# Improving a two-helix minibinder against an RMT2 domain-containing protein

The target is an RMT2 domain-containing protein from Mesangiospermae, the large group that holds most flowering plants; the sequence shown may be only one domain of it. No binding was measured for anything described here: the structures and the effects of every mutation are computed predictions.

Target sequence: MHAALHDRSAAADLLLSAGAPSVMMAWEGPLMEAHARAVCSNGGRVLNVGFGMGMVDEAIQKYEGVTEHTIVEAHPEVYDRMMKSGWGEKKNVKVVFGRWQDVISQLGSFDGIFFDTYGEYYEDLREFHQHLPKLLKPGGIYSYFNGLCGGNAFFHVVYCQLVALELGNLGYSTQFIPLPVKECLAENIWEGVKHKYWQLDTYYLPVCQSALDSD

The binder is a minibinder of 90 residues that meets the target with two helices.

Starting design: MTREEEIDFLDERIKRLEKRLDRSDRKFERLEELEDRLNSNPDGPDDDEIREEIEVIKAEIREDYIEINKKMFKLWKLVNEPTIKFKRNR

Backbone model:
């Protein structure tokens, strides 16, 4: 039994090796724009953990207030493709190759953070969150790809609440912004994919910030 | 219970409930197999035994739903305390 983050990662790996990843990931485009809007709202230093197909990072590049854009990527094939696409040459971009667990102590702190790696379980997300007090500047905005149990509405919402509770224990309040995605889920986007990793009509976009800074 | 222990407790309950649902789903798959066998071979020599197994599985699935629904409701109450900001702006 695995969380939706694990299922999404397996589907992404299969599509990347088959050379058709853009079809499956196209439904996520509007979500990545919304995530970028949230984590870039204060400008400054922005961290993305997990390049994947690069959609959120392309969206982040549209924000002139972002003075430094750091990307952590652990997957060798993804890293190779991002460097061949010129990401290492962009003026305000710093690419860090490695597992976030191995490089996190060297990153400093950020005004915005997005976390979107293929992990197997909720435990990976929870482990990353333990670092937020050191990584996220006062007033900073944190968001993550909210994909846990995307095939089951009940368990998905229960995990949303569990993550919000866990972040609350760390001093962060979490708001979920509902984004309708039903029209983005045409049946043909799943062609060639073993496991549909998302079946819900609504995506709940998490926006996390220090509880002391909220009202 | 500490805050970390509360998170672990809730996560473990979610995982156990998912396993119960998975086991019930496998009974549903068996039920569909048996119904397909009856439809494919009307008046077969095993029809009475197949119908008996179908009724046992249906009874088990109904019991699963009752138990799972009770546990889902309890879990929902535990994670939806007023201090959690999920969907509170409605």
């Amino acid at each position: 039994m695995h969380a939706a983050l694990h299922d999404r990662s397996a589907a992404a790996d299969l599509l990347l090796s088959a050379g058709a990843p853009s079809v499956m990931m196209a439904w996520e485009g509007p979500l990545m724009e919304a995530h970028a809007r949230a984590v870039c709202s204060n400008g400054g230093r922005v961290l993305n953990v997990g390049f994947g197909m690069g959609m959120v990072d392309e969206a982040i590049q549209k924000y002139e207030g972002v003075t430094e854009h750091t990307i952590v990527e652990a997957h060798p094939e993804v890293y190779d493709r991002m460097m061949k696409s010129g990401w290492g040459e962009k003026k305000n971009v710093k690419v860090v190759f490695g597992r976030w667990q191995d490089v996190i102590s060297q990153l400093g702190s950020f005004d915005g953070i997005f976390f979107d790696t293929y992990g197997e379980y909720y435990e990976d997300l929870r482990e990353f969150h333990q670092h937020l007090p050191k990584l996220l500047k006062p007033g900073g905005i944190y968001s993550y790809f909210n994909g846990l149990c995307g095939g089951n509405a009940f368990f998905h919402v229960v995990y949303c609440q569990l993550v919000a509770l866990e972040l609350g224990n760390l001093g962060y309040s979490t708001q979920f912004i509902p984004l309708p995605v039903k029209e983005c889920l045409a049946e043909n986007i799943w062609e060639g994919v073993k496991h549909k990793y998302w079946q819900l009509d609504t995506y709940y976009l998490p926006v996390c910030q220090s509880a002391l800074d909220s009202d | 219970m500490t805050r970390e222990e509360e998170i672990d407790f809730l996560d473990e309950r979610i995982k156990r409930l998912e396993k119960r649902l998975d086991r019930s789903d496998r009974k549903f798959e068996r039920l569909e197999e048996l119904e397909d066998r009856l439809n494919s071979n009307p008046d077969g020599p095993d029809d009475d035994e197949i119908r008996e197994e179908i009724e046992v599985i249906k009874a088990e699935i109904r019991e699963d739903y009752i138990e799972i629904n009770k546990k889902m409701f309890k879990l929902w109450k535990l994670v939806n305390e007023p201090t959690i900001k999920f969907k509170r702006n409605r």

In its predicted pose, helix 1 supplies most of the contacts. Near its beginning, the binder's Arg3 packs on the target's Asn169, the backbone of Glu4 hydrogen-bonds to Arg126, and Ile7 sits among Tyr122, Arg126, Leu162, Leu165 and Glu166. Two salt bridges flank this region, from Asp8 to the target's Arg126 and from Lys15 to its Glu123. Farther along, Leu10 meets Leu162, Ile14 meets Val158 and Tyr159, and Leu17, Glu18 and Leu21 all lie against Phe155. Helix 2 adds a greasy patch: Met72, Leu75 and Trp76 cover the target's Phe154, and Val79 reaches Val158 and Gln161. The target surface is therefore largely nonpolar and rich in aromatic rings, with charged and polar groups among them.

In each trial below, the mutations are made on the best design so far, called the parent.

Trial 1. The mutation was M72Y, in helix 2. In the parent, Met72 packed on the target's Phe154. The change is predicted to be deleterious, so the starting design remained the parent. The variant's pose could not be modelled reliably, so its contacts cannot explain the result. One possibility is that tyrosine, bulkier and more rigid than methionine, fits less easily beside Phe154.

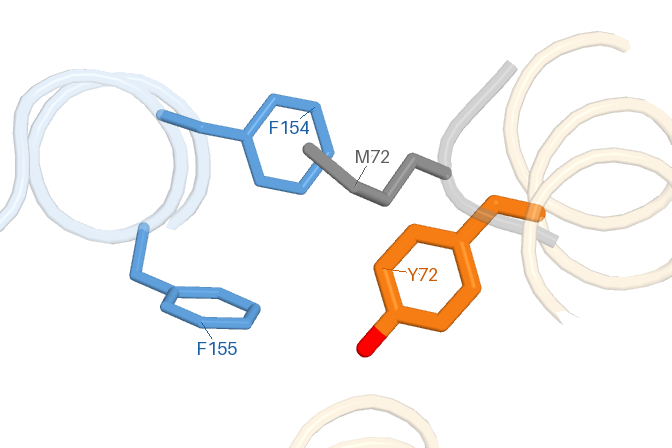
M72Y laid onto the earlier design's pose, with the old side chain gray, the new one orange, and the target's Phe154 and Phe155 blue. Here and below, any dashes link polar atoms that lie close in one sampled model; some don't hold up in repeat predictions, and the text doesn't count them.

Trial 2. Next came L10Y, in helix 1, where Leu10 packed on the target's Leu162. Predicted binding is weaker with tyrosine, and the parent was kept. Again the model gave no dependable placement. Tyrosine is larger than leucine and carries a polar hydroxyl, either of which may suit a leucine-lined spot poorly.

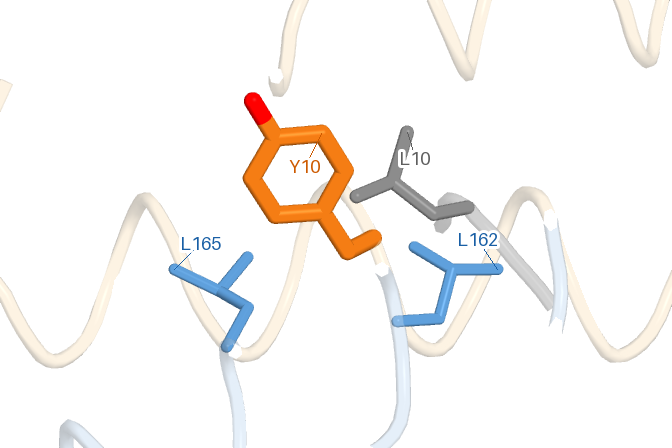
L10Y beside the target's Leu162 and Leu165.

Trial 3. Two helix 1 mutations were made together, R3S and L17F. Arg3 had packed on the target's Asn169, and Leu17 on its Phe155. Predicted affinity is lower for the pair, which was not carried forward. Without a trustworthy pose, the loss cannot be assigned to either one. Serine is much shorter than arginine and probably gives up reach toward Asn169, but that is only one candidate cause.

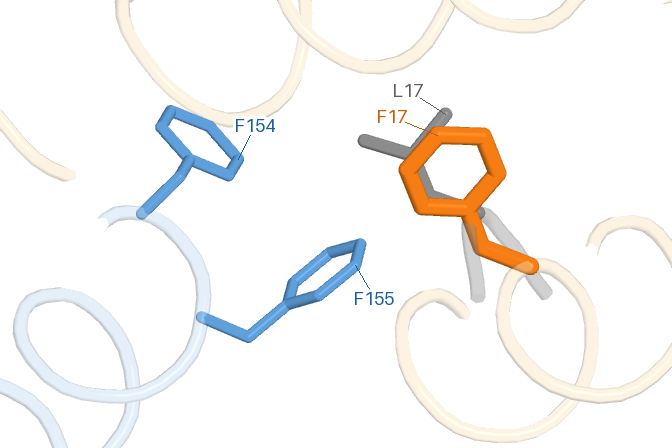
L17F near the target's Phe154 and Phe155.

Trial 4. L21Y changed a residue farther along helix 1, where Leu21 packed on the target's Phe155. This mutation is predicted to be strongly beneficial, and the variant became the new parent. Tyr21 still packed on Phe155, while the binder as a whole shifted on the target. Since the listed partner is the same, the contacts do not account for so large a gain. A side chain that pairs nonpolar surface with a polar end may simply suit this position better than leucine.

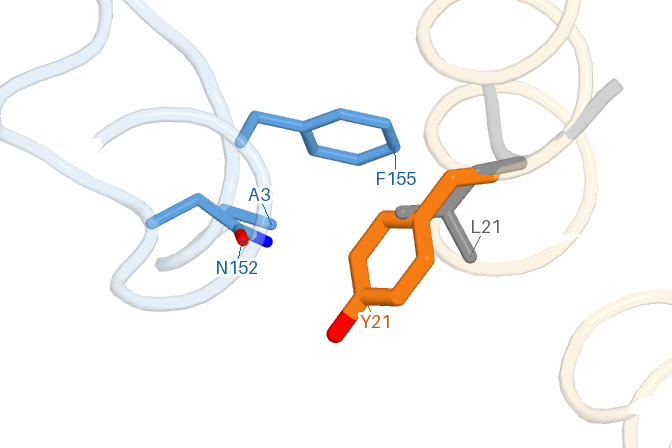
L21Y with the target's Ala3, Asn152 and Phe155.

Trial 5. I7L exchanged one nonpolar side chain for another of the same size. Ile7, in helix 1, touched the target's Tyr122, Arg126, Leu162, Leu165 and Glu166. The effect is predicted to be neutral, and the parent did not change. Leu7 kept Arg126, Leu165 and Glu166 but lost the other two. The pose moved: Trp76 gained packing on Gln161, whereas the Glu4 backbone hydrogen bond to Arg126 and the packing of Leu75 on Phe154 disappeared. Similar size and greasiness probably explain why the swap cost so little.

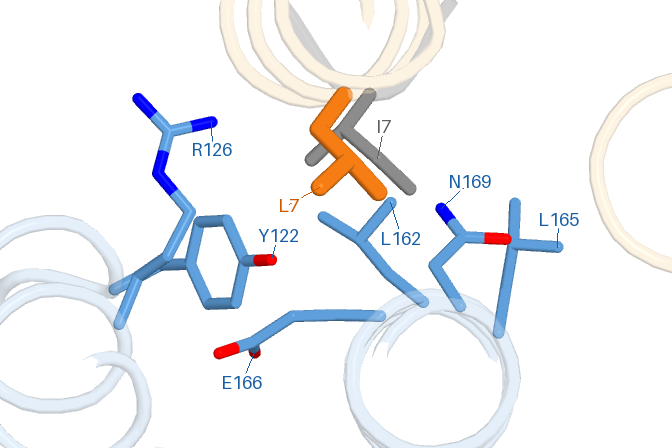
I7L among the target's Tyr122, Arg126, Leu162, Leu165, Glu166 and Asn169.

Trial 6. M72P returned to helix 2 and to the methionine that packed on the target's Phe154. Predicted binding is much weaker, and the parent stood. No reliable pose emerged for the variant. Proline cannot make the usual backbone hydrogen bond within a helix, so it likely disturbed helix 2 itself, besides removing methionine's long side chain.

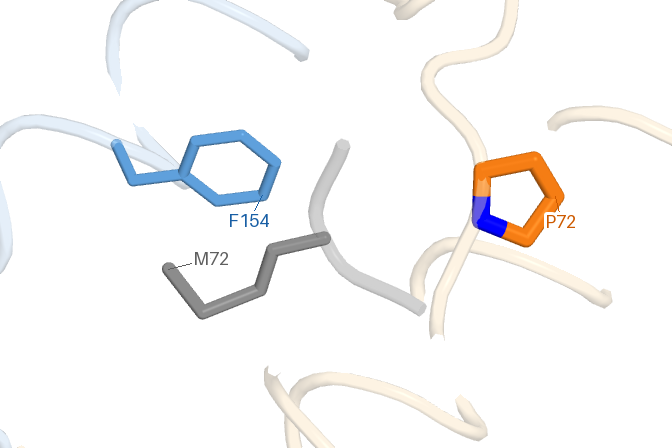
M72P laid onto the earlier design's pose, beside the target's Phe154.

Trial 7. D11Y and I14F were made together, about one turn apart in helix 1. Asp11 packed on the target's Tyr122 and hydrogen-bonded to its Tyr159, but also lay close to Glu123, which has the same negative charge. Ile14 packed on Val158, Tyr159 and Leu162. The pair is predicted to be beneficial, and it was carried forward as the new parent. Tyr11 now packed on Tyr122, Arg126 and Leu162, while Phe14 covered Tyr122, Cys149, Phe155, Val158, Tyr159 and Leu162. The pose shifted too. Ile7 exchanged Tyr122 for Asn169, Lys15 gained packing on Tyr122, and Glu18 gained a hydrogen bond to it; Glu4 lost its backbone hydrogen bond and its salt bridge to Arg126. Broader aromatic contact and relief of the charge clash may both have helped, but the two mutations were not separated.

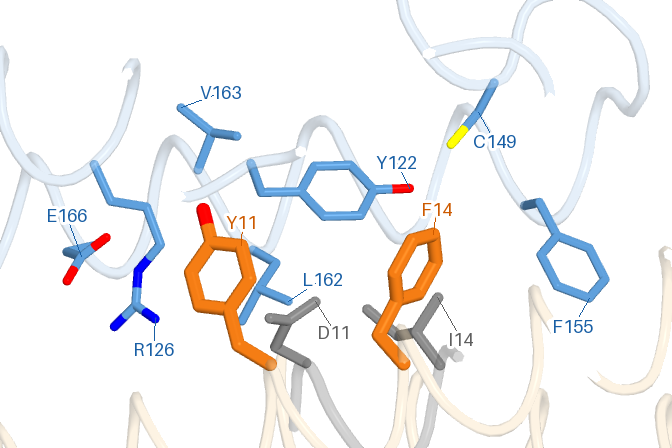
D11Y and I14F with the target's Tyr122, Arg126, Cys149, Phe155, Leu162, Val163 and Glu166.

Trial 8. R3Y was paired with K85R. Arg3 packed on the target's Asn169, while Lys85, in a loop near the binder's end, had no steady target contact. Together they are predicted to be strongly deleterious, leaving the parent in place. The new side chains could not be placed with confidence. K85R preserves the positive charge, so the loss of arginine at position 3 is the likelier culprit, though this pair cannot prove it.

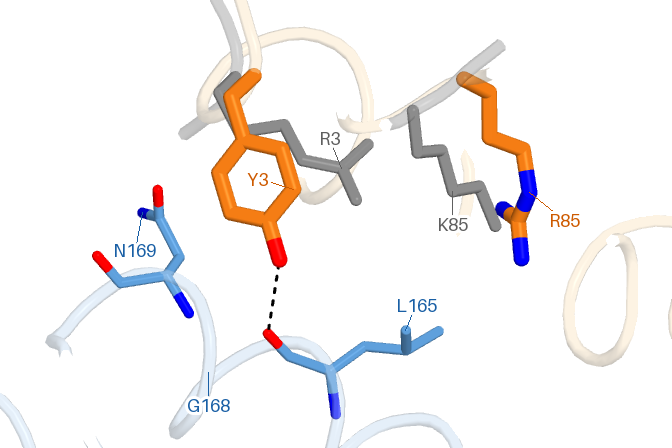
R3Y and K85R with the target's Leu165, Gly168 and Asn169.

Trial 9. E4K and Y21Q both fell in helix 1. Glu4 made only slight contact with the target's Asn169. Tyr21 packed on Asn152 and Phe155 and hydrogen-bonded to Asn152. Predicted affinity is higher for the double variant, which became the parent. Yet Lys4 sat near Arg126, a like charge, and Gln21 kept only the packing on Phe155. Elsewhere, Tyr11 gained a hydrogen bond to the backbone of Val163 and Glu18 gained one to Tyr121, while Lys15 lost its packing on Tyr122. Those two new bonds may contribute, but the contacts at the mutated positions do not explain the gain, nor do they show which mutation mattered.

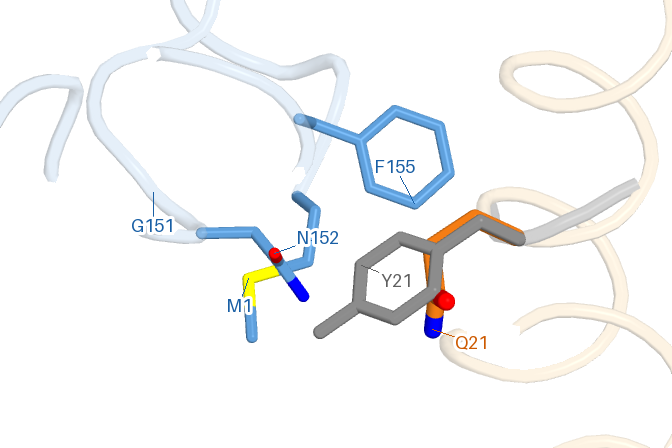
Y21Q near the target's Met1, Gly151, Asn152 and Phe155.

Trial 10. D22E in helix 1 was combined with W76R in helix 2. Asp22 hydrogen-bonded to the backbone of the target's His2; Trp76 packed on Phe154 and Val158 and hydrogen-bonded to Gln161. The combination is predicted to be neutral, and the parent was retained. Glu22 had no steady contact, but Arg76 held on to Val158 and to the bond with Gln161. Lys15 regained Tyr122 as Tyr11 lost its bond to Val163. Arginine's long chain and polar end may let it stand in for much of tryptophan's role here.

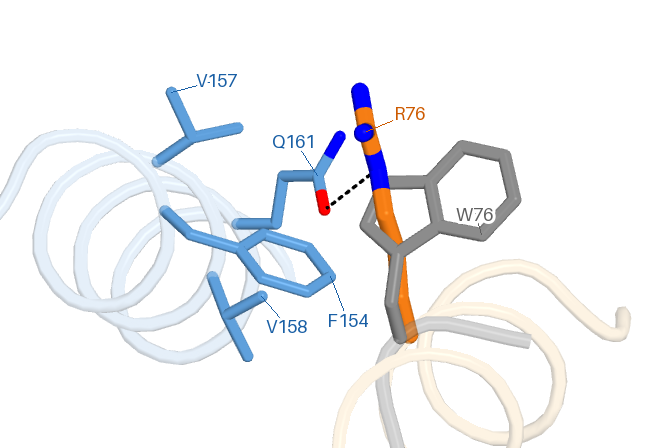
W76R with the target's Phe154, Val157, Val158 and Gln161.

Trial 11. L10Q and E18L swapped polarity at two helix 1 positions. Leu10 packed on the target's Leu162. Glu18 packed on His2 and Phe155 and hydrogen-bonded to Tyr121 and Tyr122. Predicted binding is far weaker, so the pair was dropped. Gln10 hardly met Leu162, and Leu18 packed on Cys149 and Phe155 without either hydrogen bond. Trp76 and Asn80 also lost their bonds to Gln161. A polar group facing leucine and a greasy one facing tyrosine hydroxyls are both plausible causes, and their shares are unknown.

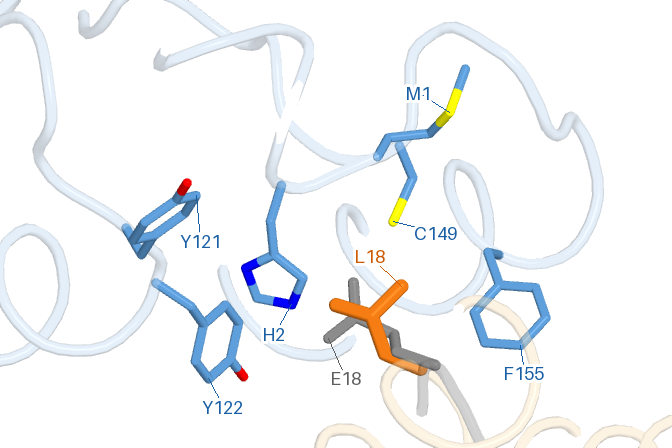
E18L with the target's Met1, His2, Tyr121, Tyr122, Cys149 and Phe155.

Trial 12. M72N was tested alone. By now Met72 packed on three target residues, Phe154, Phe155 and Val158. The mutation is predicted to be strongly deleterious, and the parent was unchanged. Asn72 kept only Phe154. Lys15 gained packing on Tyr122, and Tyr11 lost its bond to the backbone of Val163. Asparagine is shorter and polar, so it probably covers this nonpolar patch poorly.

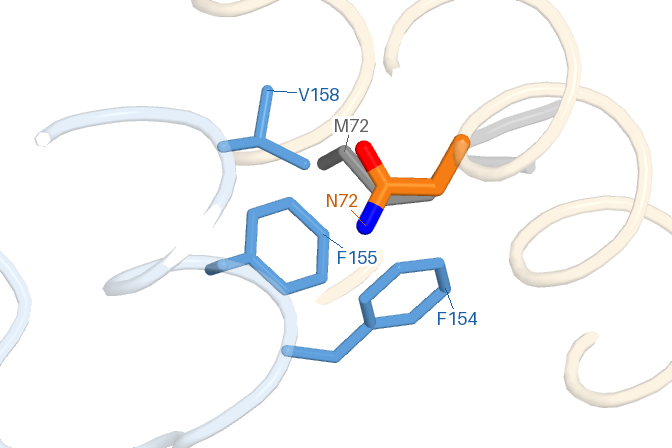
M72N with the target's Phe154, Phe155 and Val158.

Trial 13. K77A altered a helix 2 residue with no steady target contact. Its predicted effect is neutral, and the parent remained. Ala77 touched nothing on the target either; the only listed change was the loss of Glu18's hydrogen bond to Tyr121. Position 77 probably lies too far from the interface to matter much.

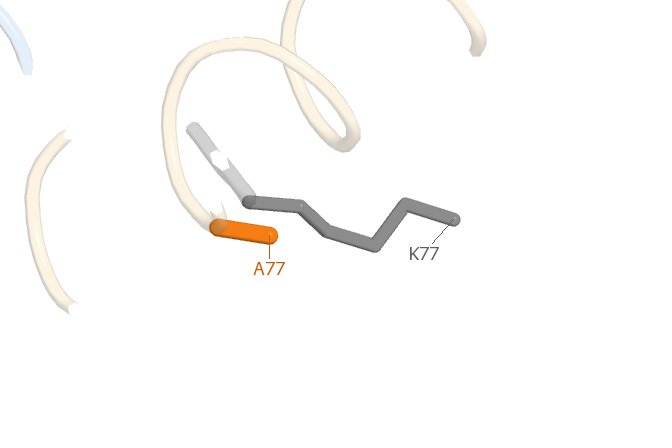
K77A, with no target residue close enough to be drawn.

Trial 14. Q21Y restored tyrosine at position 21, alongside I61L in helix 2. Gln21 packed on the target's Phe155; Ile61 had no steady contact. Predicted affinity is lower, and the parent held its place. Tyr21 packed on Phe155 and recovered the hydrogen bond to Asn152, and Leu61 still touched nothing. Lys15 gained Tyr122, but Tyr11 lost its bond to Val163 and Glu18 its bond to Tyr121. Those losses may outweigh the recovered bond, though I61L could also have contributed.

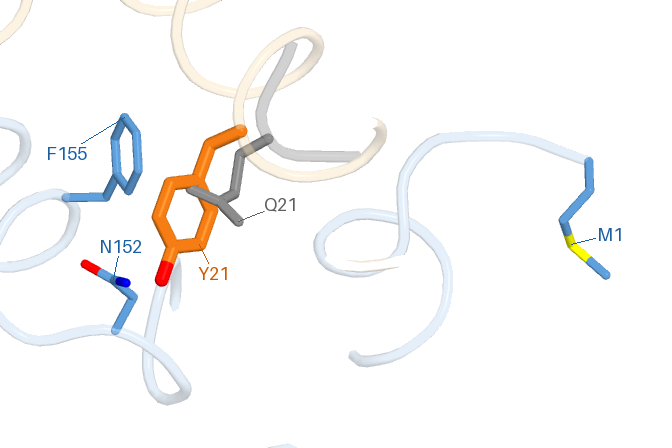
Q21Y with the target's Met1, Asn152 and Phe155.

Trial 15. F28L, in helix 1, was joined to M72N. Phe28 had no steady target contact, while Met72 packed on Phe154, Phe155 and Val158. The double variant is predicted to be strongly deleterious and was set aside. Leu28 made no contact, and Asn72 again kept only Phe154. Tyr11, Glu18 and Trp76 lost their contacts with Val163, Tyr121 and Phe154 respectively, while Lys15 gained Tyr122. Since M72N alone had a similarly large predicted cost, it probably accounts for much of this one.

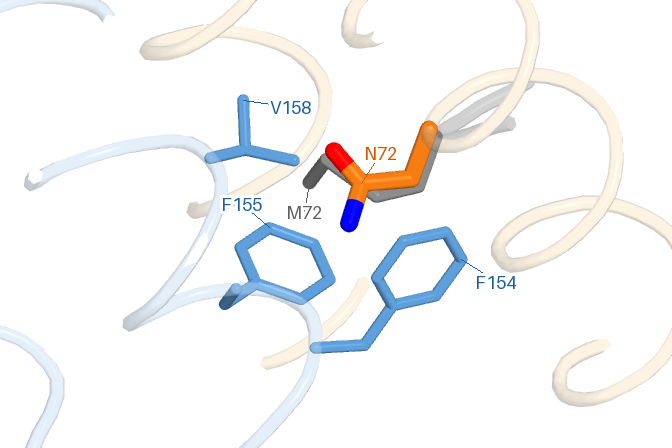
M72N, from the variant that also carries F28L, with the target's Phe154, Phe155 and Val158.

Trial 16. M72Y was tried again, now on the improved parent, where Met72 packed on the target's Phe154, Phe155 and Val158. Predicted binding is much weaker, and the parent survived. This time the pose was clear: Tyr72 packed on Phe154 and Val158 and hydrogen-bonded to the backbone of Phe154, but lost Phe155. The binder shifted, costing Ile7 its contact with Asn169, Tyr11 its bond to Val163 and Phe14 its packing on Tyr122. Tyr11 and Glu18 picked up new contacts with Tyr159, and Glu18 also met Cys149. The bulkier, stiffer ring may have forced this rearrangement, and one added hydrogen bond did not compensate.

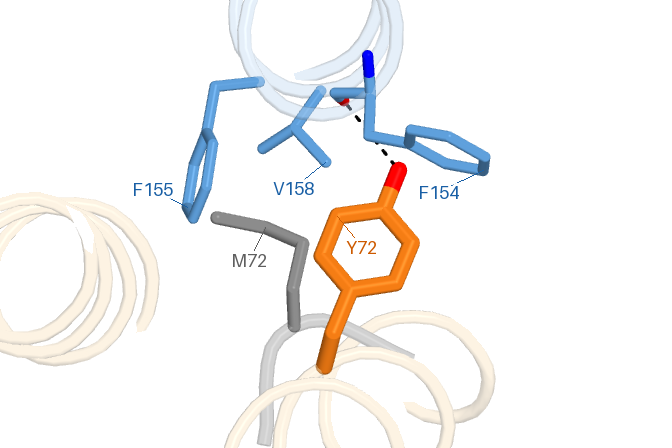
M72Y with the target's Phe154, Phe155 and Val158.

Trial 17. R62E reversed a charge in helix 2, at a residue with no steady target contact. The mutation is predicted to be neutral, and the parent stayed as it was. Glu62 touched nothing on the target, and no other contact changed. Distance from the target is the likely reason that even a reversed charge had little effect.

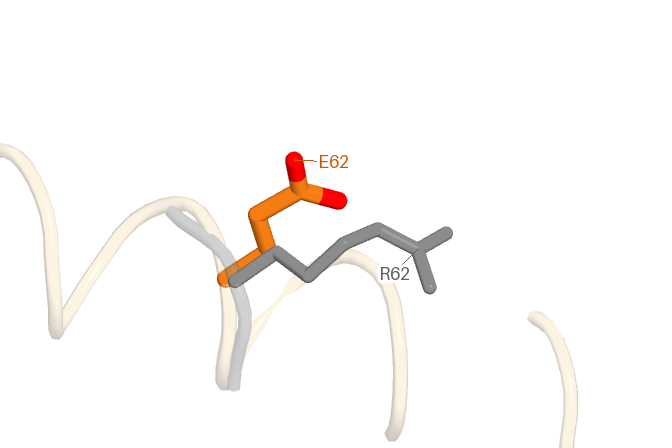
R62E, with no target residue close enough to be drawn.

Trial 18. E18F was combined with M72N. Glu18 packed on the target's His2 and Phe155 and hydrogen-bonded to Tyr121 and Tyr122; Met72 packed on Phe154, Phe155 and Val158. The pair is predicted to be deleterious, and the parent was kept. Phe18 packed on Leu148, Cys149 and Phe155 but lost both hydrogen bonds, while Asn72 kept Phe154 and Phe155. The predicted loss was smaller than with M72N alone, so the added aromatic packing may have offset part of it.

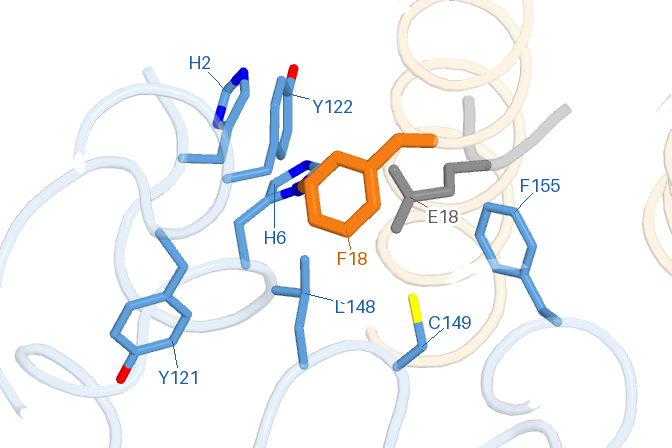
E18F with the target's His2, His6, Tyr121, Tyr122, Leu148, Cys149 and Phe155.

The best design overall is the double variant from trial 9. It differs from the start by E4K, D11Y, I14F and L21Q, and its predicted binding is far stronger.

Best design: MTRKEEIDFLYERFKRLEKRQDRSDRKFERLEELEDRLNSNPDGPDDDEIREEIEVIKAEIREDYIEINKKMFKLWKLVNEPTIKFKRNR

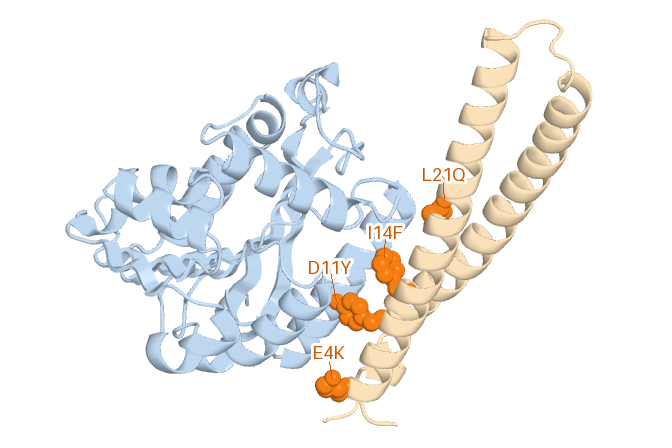
The whole complex, target pale blue and binder pale orange, with the side chains that differ from the start as orange spheres.

What this target wants from a binder

The predictions favor a nonpolar, partly aromatic helix 1 laid across the target's Tyr122, Phe155, Val158 and Leu162. Tyrosine at position 11 and phenylalanine at 14 were favored as a pair over aspartate and isoleucine. Position 10 should stay leucine: tyrosine alone was predicted to be worse, and glutamine fared badly alongside E18L. Position 7 accepts isoleucine or leucine.

Position 72 gives the clearest lesson. Methionine, long, flexible and nonpolar, was favored over tyrosine, asparagine and proline, each tested alone. Avoid short polar groups, rigid bulk and helix-breaking residues there.

At position 21, tyrosine was clearly favored over leucine. Glutamine may be better still, but it was never separated from its partner mutations. Glutamate at 18 bonds to the target's tyrosines, and both replacements appeared in weaker designs, though always with another mutation. Arginine at position 3 is likewise best kept, with the same doubt. The benefit of lysine at position 4 is unresolved.

The salt bridges from Asp8 to Arg126 and from Lys15 to Glu123 look sensible to preserve, though neither residue was mutated. Positions 62 and 77, away from the target, tolerated change and offer room for adjusting other properties.